Mutating a nanobody against a Lactobacillaceae CRM domain-containing protein

Target sequence: MTLTGKQKHYLRSQGQTMKPLFRVGKNAVTPEFIDQVDTALAKRELIKISLLPAAEVSLTEALSGLQNALPTVEVAQTIGKTALLYRPASKEKNRHYSVEVQKLGTPQ

Starting nanobody, numbered sequentially rather than by an antibody scheme: QVQLVESGGGLVQAGGSLRLSCAASESLSSFLVVGWFRQAPGPEREFVATIIFVIDKTYYRNSVKGRFTISRDNAKNTVYLQMNNMKPEDTAVYYCAARLYRYLYSAGRGFYWGQGTQVTVSS

A model of the two together, with the target as the first chain:
Amino acid sequence: MTLTGKQKHYLRSQGQTMKPLFRVGKNAVTPEFIDQVDTALAKRELIKISLLPAAEVSLTEALSGLQNALPTVEVAQTIGKTALLYRPASKEKNRHYSVEVQKLGTPQ
Amino acid sequence: QVQLVESGGGLVQAGGSLRLSCAASESLSSFLVVGWFRQAPGPEREFVATIIFVIDKTYYRNSVKGRFTISRDNAKNTVYLQMNNMKPEDTAVYYCAARLYRYLYSAGRGFYWGQGTQVTVSS
């Protein structure tokens, strides 16, 4: 599934004041980091991550690793060394951003 | 070069069950992710279920949650899809697909795909 321009604009507006929840360091995209991102998205749907100066991978490589491990994760924005990540929650009680994203991508 | 061979497809009546198998040519420990996808008559292959080995978690398409279960048998290098309470809309060619852990950072590296197995659900 690919986010439309309207959907990305909405998510970017919601993420504008968010601080990075997790940082990628010299160990790059580890199983522990993948699990942290997965768990956070399952509850929050929208999170920001950043790349530390010590990282030995680029932001593009880190995002590729996350998306290769978690194929349903979308990148709504990148700014410098930060990225805004989105995935709709499975549990209805955790669905917040995905409610509006769905309206923007469906019907009519 | 990885090989994935699907089996267990066939004809089933609505409400029935099938179990698909995906036999891999190498240890499941070499995989980052294994999933099931399906293609009905029409343009696109759609996600059904996936298991992410490095974190031992499973994910399902909303329309199959509670009806389908993905699982594995490491000793047999096999991933399964148990499909219960099947509906005519589940009719499709089902594909097993895998991504290798050694290509974690590789942009553009796609899934390795099996040849597919036909599943037909009659009303």

Every structure and binding outcome here comes from computational prediction, not measurement.

1. Problem: The starting nanobody is the first reference. Its I55, in CDR2, rests against target I34, D35 and D38. Its Y105, in CDR3, contacts target A28, V29 and V57 and hydrogen-bonds to the V29 backbone. Is complex formation favoured or disfavoured by I55→V + Y105→K? Solution: Disfavoured, in the prediction. The variant has no reliable pose, but valine may lack reach, and lysine offers a flexible, charged chain in place of a broad ring.

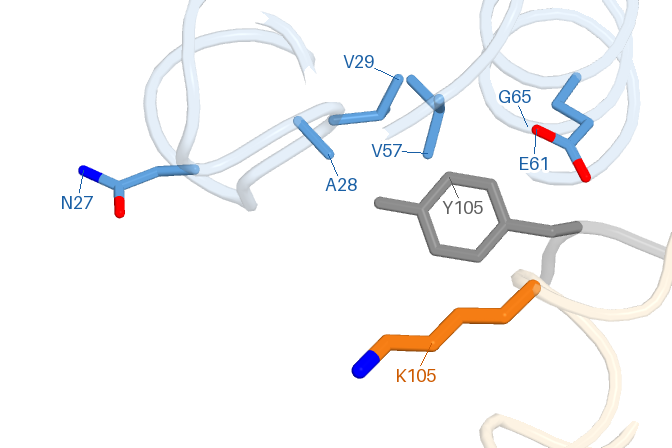
Y105→K is overlaid on the reference pose, with the old side chain gray, the new one orange and target residues, including A28, V29 and V57, blue. In every panel, a dashed line is a polar contact in that particular model; only those that persist from model to model count as bonds in the text.

2. Problem: Binder K57, in CDR2, forms salt bridges with target D35 and D38 and a hydrogen bond with T39. Binder L104, in CDR3, lies against target G65, and its backbone hydrogen-bonds to N68. If K57→L + L104→W were adopted, would it be worth keeping? Solution: No, predicted binding declines. The new contacts are uncertain. Leucine cannot pair with the aspartates, and tryptophan may be too bulky beside the target helix.

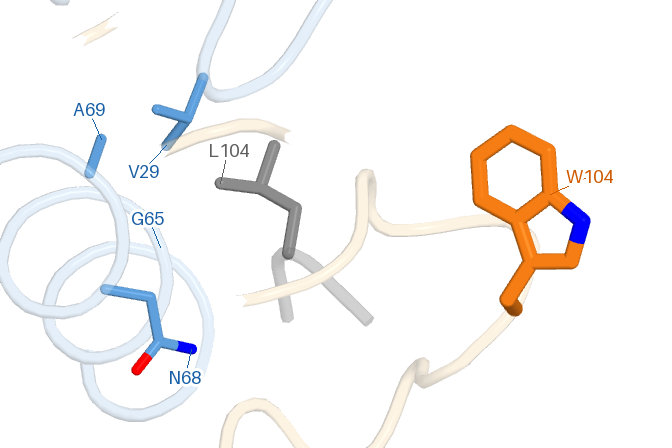
L104→W is overlaid on the reference pose near target G65, N68 and A69.

3. Problem: In the binder's CDR2, I52 touches target L70, and I55 touches target I34, D35 and D38. Would you expect I52→R + I55→V to destabilise the complex? Solution: Yes, it is predicted to be less stable. No dependable pose emerges, though a large charged group beside a leucine and a shorter side chain at binder position 55 could each weaken packing.

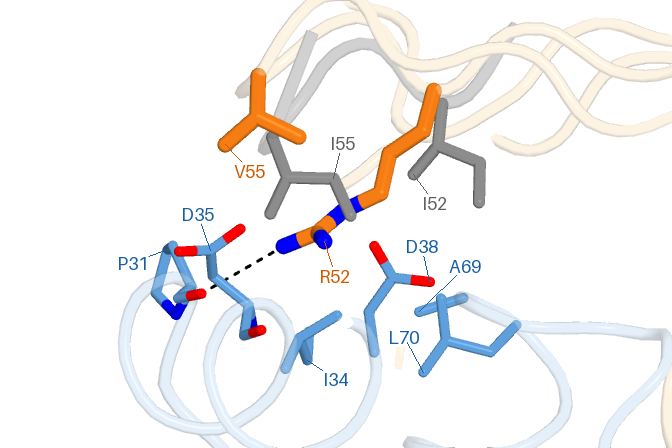
I52→R + I55→V is shown with target I34, D35, D38 and L70.

4. Problem: Binder Y59, in CDR2, leans on target D38 and hydrogen-bonds to it. The backbone of binder S106, in CDR3, hydrogen-bonds to target N68. Does Y59→A + S106→D favour or disfavour complex formation? Solution: It is predicted to disfavour it. The variant cannot be placed with confidence. Alanine lacks the ring and hydroxyl that meet target D38, and aspartate may bring unwelcome charge to a site that already has acidic residues.

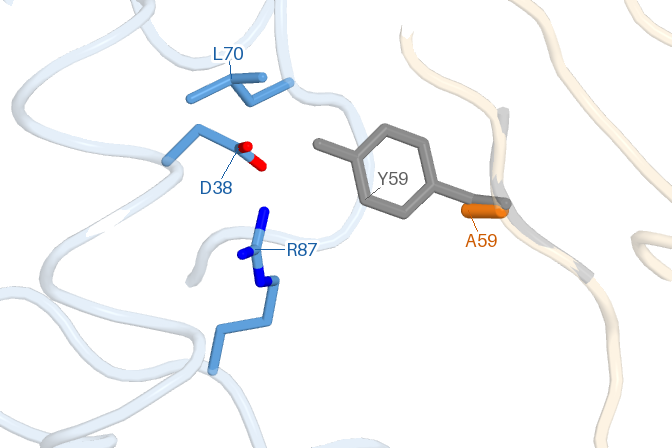
Y59→A is overlaid on the reference pose near target D38, L70 and R87.

5. Problem: Binder R99, in CDR3, lies against target N68 and hydrogen-bonds to its backbone. Would R99→K be worth keeping for binding purposes? Solution: Yes, predicted binding improves, and this variant becomes the reference. K99 still rests on target N68 but now hydrogen-bonds to its side chain. The smaller amine may fit this spot more easily than arginine's wide guanidinium group, while preserving the charge.

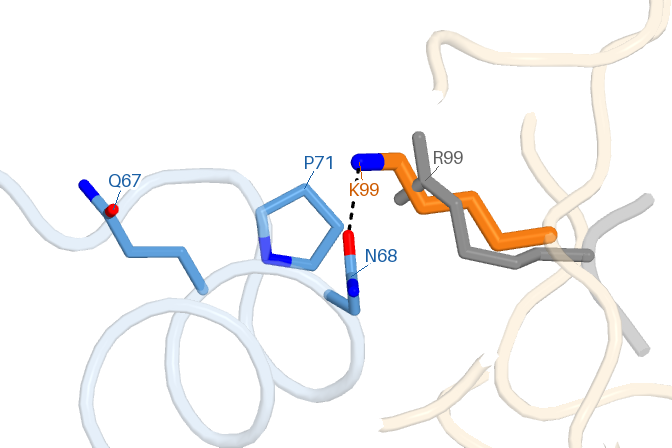
R99→K is shown with target Q67, N68 and P71.

6. Problem: Binder L104 sits against target G65 and makes backbone hydrogen bonds with G65 and N68. Binder Y105 covers target A28, V29, V57 and now E61, and bonds to the V29 backbone. Would you expect L104→A + Y105→R to destabilise the complex? Solution: Yes, a large loss of stability is predicted. No trustworthy pose remains, plausibly because these neighbouring mutations remove much of the loop's hydrophobic contact surface.

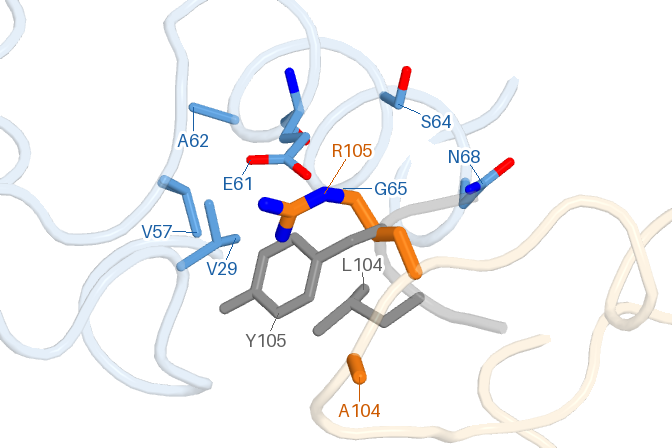
L104→A + Y105→R is overlaid on the reference pose near target V29, V57, E61 and G65.

7. Problem: Binder V33, in CDR1, only grazes target N68 and A69. Binder K57 pairs with target D35 and D38 and hydrogen-bonds to T39. Is complex formation favoured or disfavoured by V33→Q + K57→R? Solution: Favoured, as modelled, and both mutations join K99 in the reference. Q33 hydrogen-bonds to the target N68 backbone, while R57 keeps the salt bridges without the T39 bond. Binder I52 and Y59 also gain contact with target P71. Glutamine's longer, polar side chain may explain the gain, but neither mutation is tested alone.

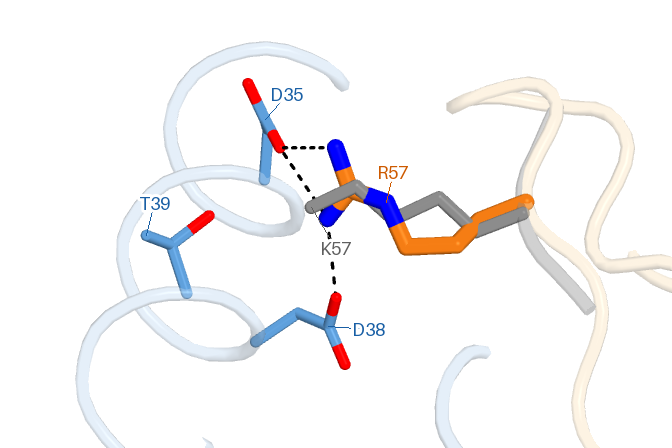
K57→R is shown with target D35, D38 and T39.

8. Problem: Binder Y103, in CDR3, hydrogen-bonds through its backbone to target N68. Binder Y105 spans target A28, V29, V57 and E61 and bonds to the V29 backbone. If Y103→L + Y105→L were adopted, would it be worth keeping? Solution: No, computed binding declines. L103 preserves its backbone bond, but L105 reaches only target V29 and E61 and loses the hydrogen bond. That points to position 105 as the likelier cause, since leucine is hydrophobic but has neither ring nor hydroxyl.

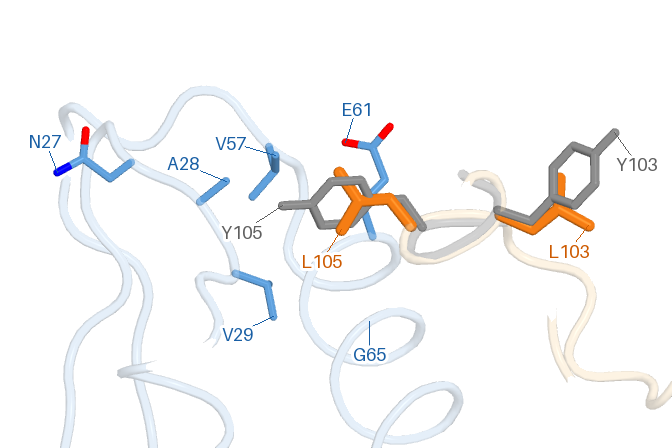
Y103→L + Y105→L is shown with target A28, V29, V57 and E61.

9. Problem: Binder V54, in CDR2, touches target I34, while binder Y105 occupies the patch around target V29. Would you expect V54→E + Y105→K to destabilise the complex? Solution: Yes, modelled stability falls sharply. The resulting geometry is uncertain, but both mutations put charges at largely nonpolar contacts, where shedding water is probably costly.

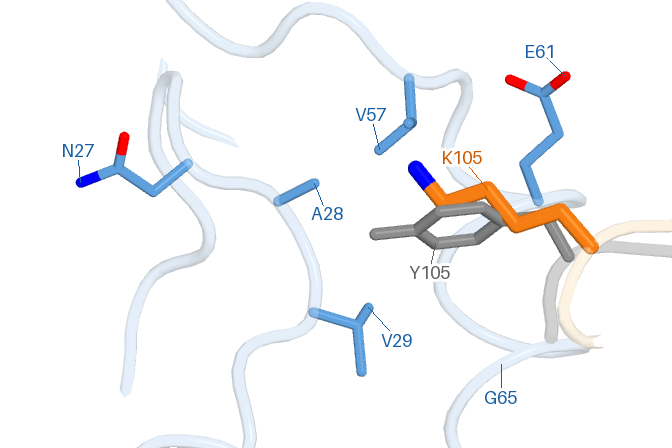
Y105→K is overlaid on the reference pose near target V29, V57 and E61.

10. Problem: Binder I55 lies along target I34, D35 and D38. Is complex formation favoured or disfavoured by I55→V alone? Solution: Disfavoured, according to the prediction. V55 touches target D38 and L70 instead. Binder R57 loses its salt bridge to target D35 and nears the like-charged R87. Hydrogen bonds from binder Q33 to target N68 and from binder K65 to target S90 also disappear. Binder Y59 gains contact with target T72, and binder Y101 bonds to the target V29 backbone, apparently without compensating. Shortening this side chain seems to shift the whole interface.

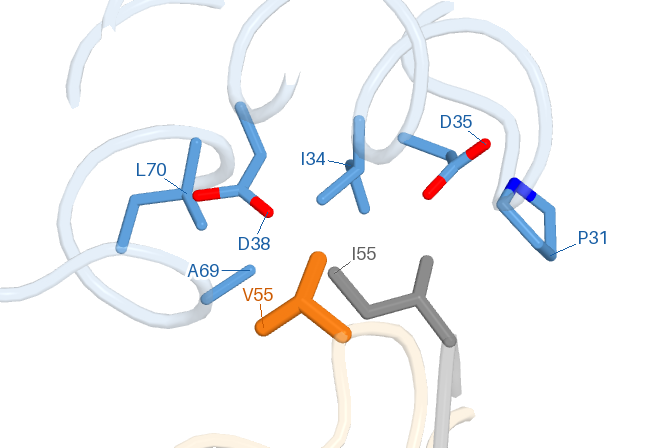
I55→V is shown with target I34, D35, D38 and L70.

11. Problem: In the binder's CDR3, L104 rests on target G65 with a backbone bond to N68, and A107 just brushes target S64. Would L104→Y + A107→Q be worth keeping? Solution: No, predicted binding declines steeply. There is no reliable pose to inspect. Glycine lets a partner approach a helix closely, so larger side chains here may push the loop away from its backbone bonds.

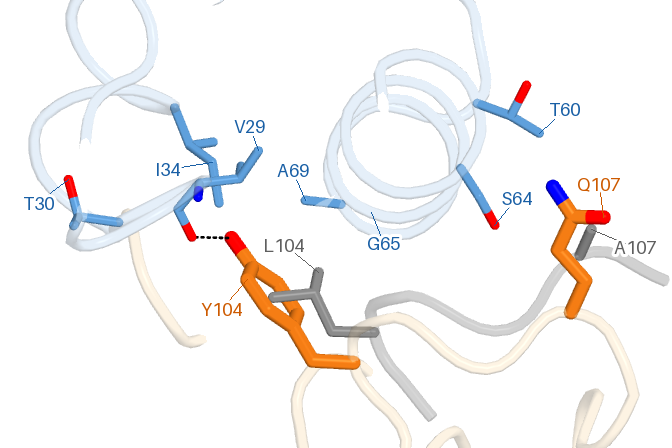
L104→Y + A107→Q is shown with target V29, S64, G65 and A69.

12. Problem: Binder L32, in CDR1, contacts target N68 and A69, and binder V54 contacts target I34. Would you expect L32→S + V54→Y to destabilise the complex? Solution: Yes, it is predicted to be far less stable. With the pose unresolved, contacts cannot settle why. Serine may leave a gap, or tyrosine may crowd a space suited to valine.

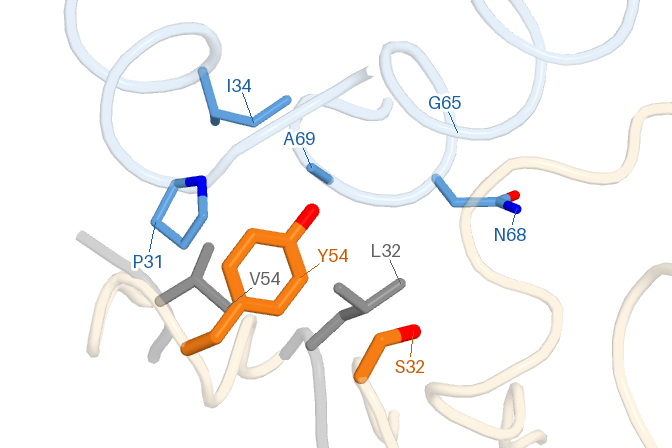
L32→S + V54→Y is shown with target P31, I34, N68 and A69.

13. Problem: Binder Y103 makes a backbone bond to target N68, and binder Y105 both covers and hydrogen-bonds to target V29. Does Y103→S + Y105→I favour or disfavour complex formation? Solution: It strongly disfavours it in the calculation. No convincing pose is found. Isoleucine, like leucine, probably cannot replace the ring and hydroxyl at 105, and serine at 103 may also loosen the loop.

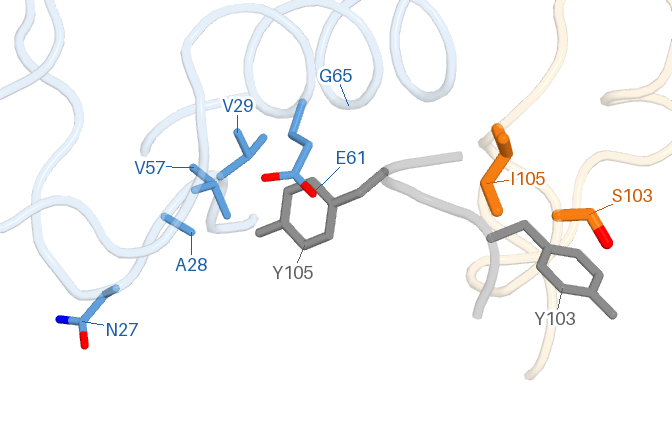
Y103→S + Y105→I is overlaid on the reference pose near target A28, V29, V57 and E61.

14. Problem: Binder Q33 hydrogen-bonds to the target N68 backbone, and binder R57 forms salt bridges with target D35 and D38. If Q33→F + R57→S were adopted, would it be worth keeping? Solution: No, binding is expected to be much weaker. Although the new arrangement is unclear, phenylalanine's side chain cannot donate that hydrogen bond, and serine is short and uncharged. Either loss could contribute.

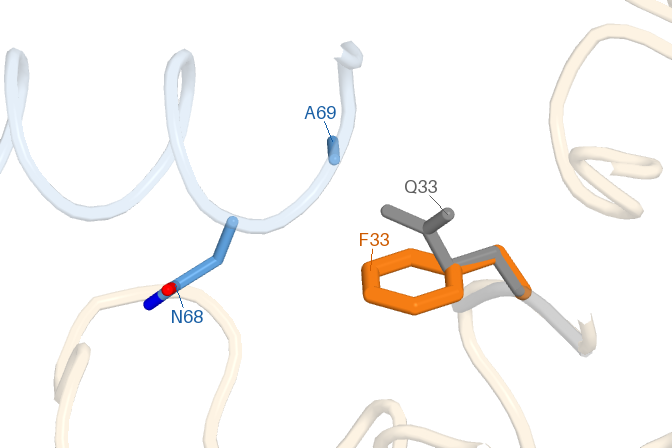
Q33→F is overlaid on the reference pose near target N68 and A69.

15. Problem: Binder R57 pairs with target D35 and D38, while binder Y105 lies across target A28, V29, V57 and E61. Would you expect R57→L + Y105→N to destabilise the complex? Solution: Yes, severe destabilisation is predicted. The variant finds no well-defined placement, perhaps because it gives up charge pairing in CDR2 and aromatic packing in CDR3 together.

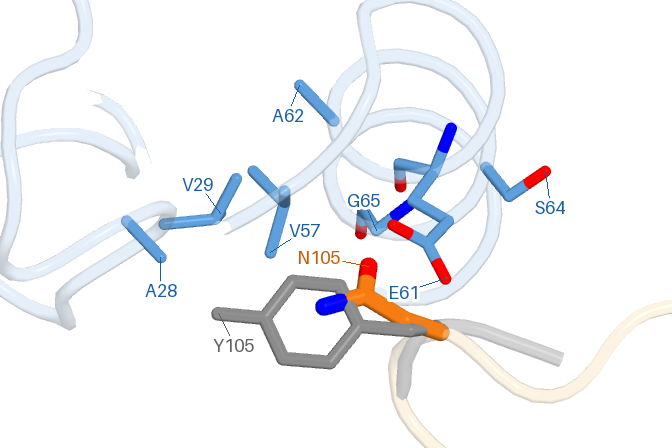
Y105→N is overlaid on the reference pose near target V29, V57 and E61.

16. Problem: Binder I55 meets target I34, D35 and D38, and binder Y105 fills the patch that includes target V29 and E61. Is complex formation favoured or disfavoured by I55→V + Y105→E? Solution: Heavily disfavoured, as computed. New contacts cannot be assigned reliably. Valine is already unfavourable alone in variant 10, and glutamate probably adds to the cost by removing the ring and repelling target E61.

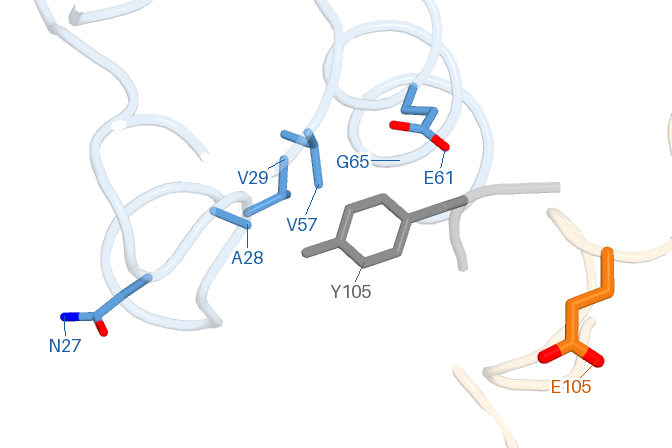
Y105→E is overlaid on the reference pose near target A28, V29 and E61.

17. Problem: Binder Y59 hydrogen-bonds to target D38 and touches P71. Binder L104 contacts target G65 and bonds through its backbone to N68. Would Y59→F + L104→G be worth keeping? Solution: No, modelled binding drops greatly. The pose is too uncertain to separate the causes. Phenylalanine lacks the hydroxyl that reaches target D38, while glycine removes packing surface and may make CDR3 too flexible.

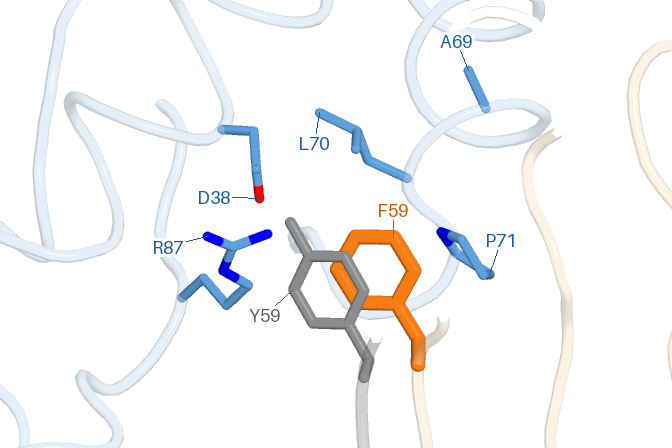
Y59→F is shown with target D38, L70 and P71.

18. Problem: Binder I52 rests against target L70 and P71, and binder I55 against target I34, D35 and D38. Would you expect I52→V + I55→L to destabilise the complex? Solution: No, it is predicted to be far more stable, and this variant becomes the reference. V52 only skims target A69 and P71, while L55 keeps isoleucine's partners. Binder framework residue F47 now meets target P71, and binder Y59 regains packing against target D38. Less bulk at 52 and different branching at 55 may let the surfaces settle together, though neither mutation can be credited alone.

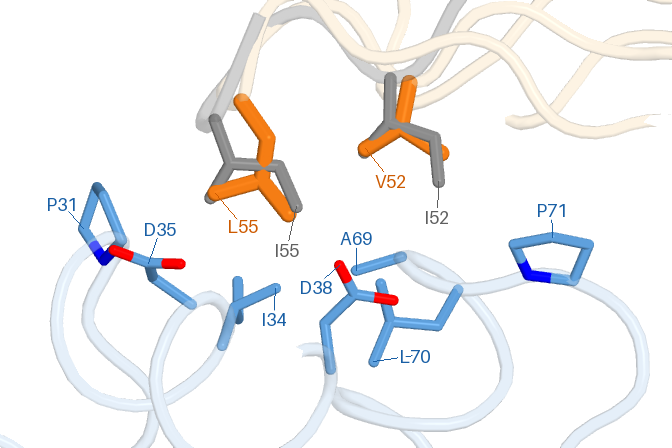
I52→V + I55→L is shown with target I34, D35, D38, L70 and P71.

The best design overall is variant 18, which carries V33→Q + I52→V + I55→L + K57→R + R99→K. It is predicted to bind far better than the starting nanobody, and its interface is modelled with confidence.

Final sequence: QVQLVESGGGLVQAGGSLRLSCAASESLSSFLQVGWFRQAPGPEREFVATIVFVLDRTYYRNSVKGRFTISRDNAKNTVYLQMNNMKPEDTAVYYCAAKLYRYLYSAGRGFYWGQGTQVTVSS

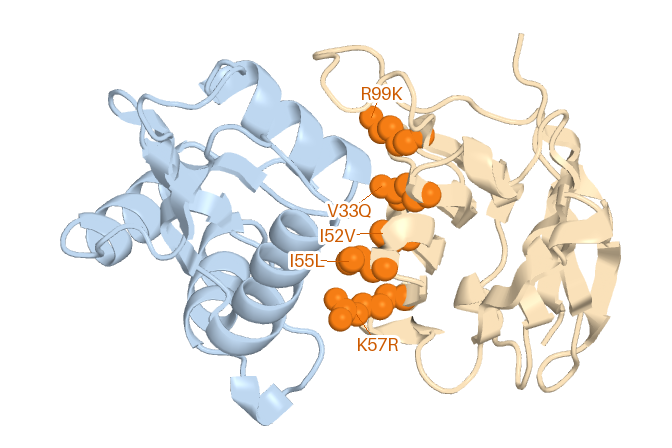
The whole final complex is shown with the target pale blue, the binder pale orange and the side chains that differ from the start as orange spheres.

What does this target want from a binder? At its helix bearing I34, D35 and D38, the predictions favour a positive side chain at binder position 57, a hydrogen-bonding tyrosine at 59 and an aliphatic residue larger than valine at 55. The best combination tried has L55 with the smaller V52. In that design, binder F47, T50 and Y59 gather around target P71, binder V54 meets target P31, and binder K65 bonds to target S90.

Target N68 is the hydrogen-bonding hub. Here the predictions favour the long polar side chains of binder Q33 and K99, hydrophobic packing from L32, and backbone bonds from Y103, L104 and S106. Leucine at 104 appears to suit the close approach to target G65, since variants with larger or smaller residues there all fare worse. At the target patch of A28, V29, V57 and E61, the predictions favour tyrosine at binder position 105, which supplies both a ring and a hydroxyl. Every replacement at 104 or 105 comes with a second mutation, so these preferences are inferences.

The predictions argue against shortening binder position 55 and, less directly, against removing the charge at 57, adding charge at 52 or 54, resizing 104 or giving up the tyrosine at 59 or 105.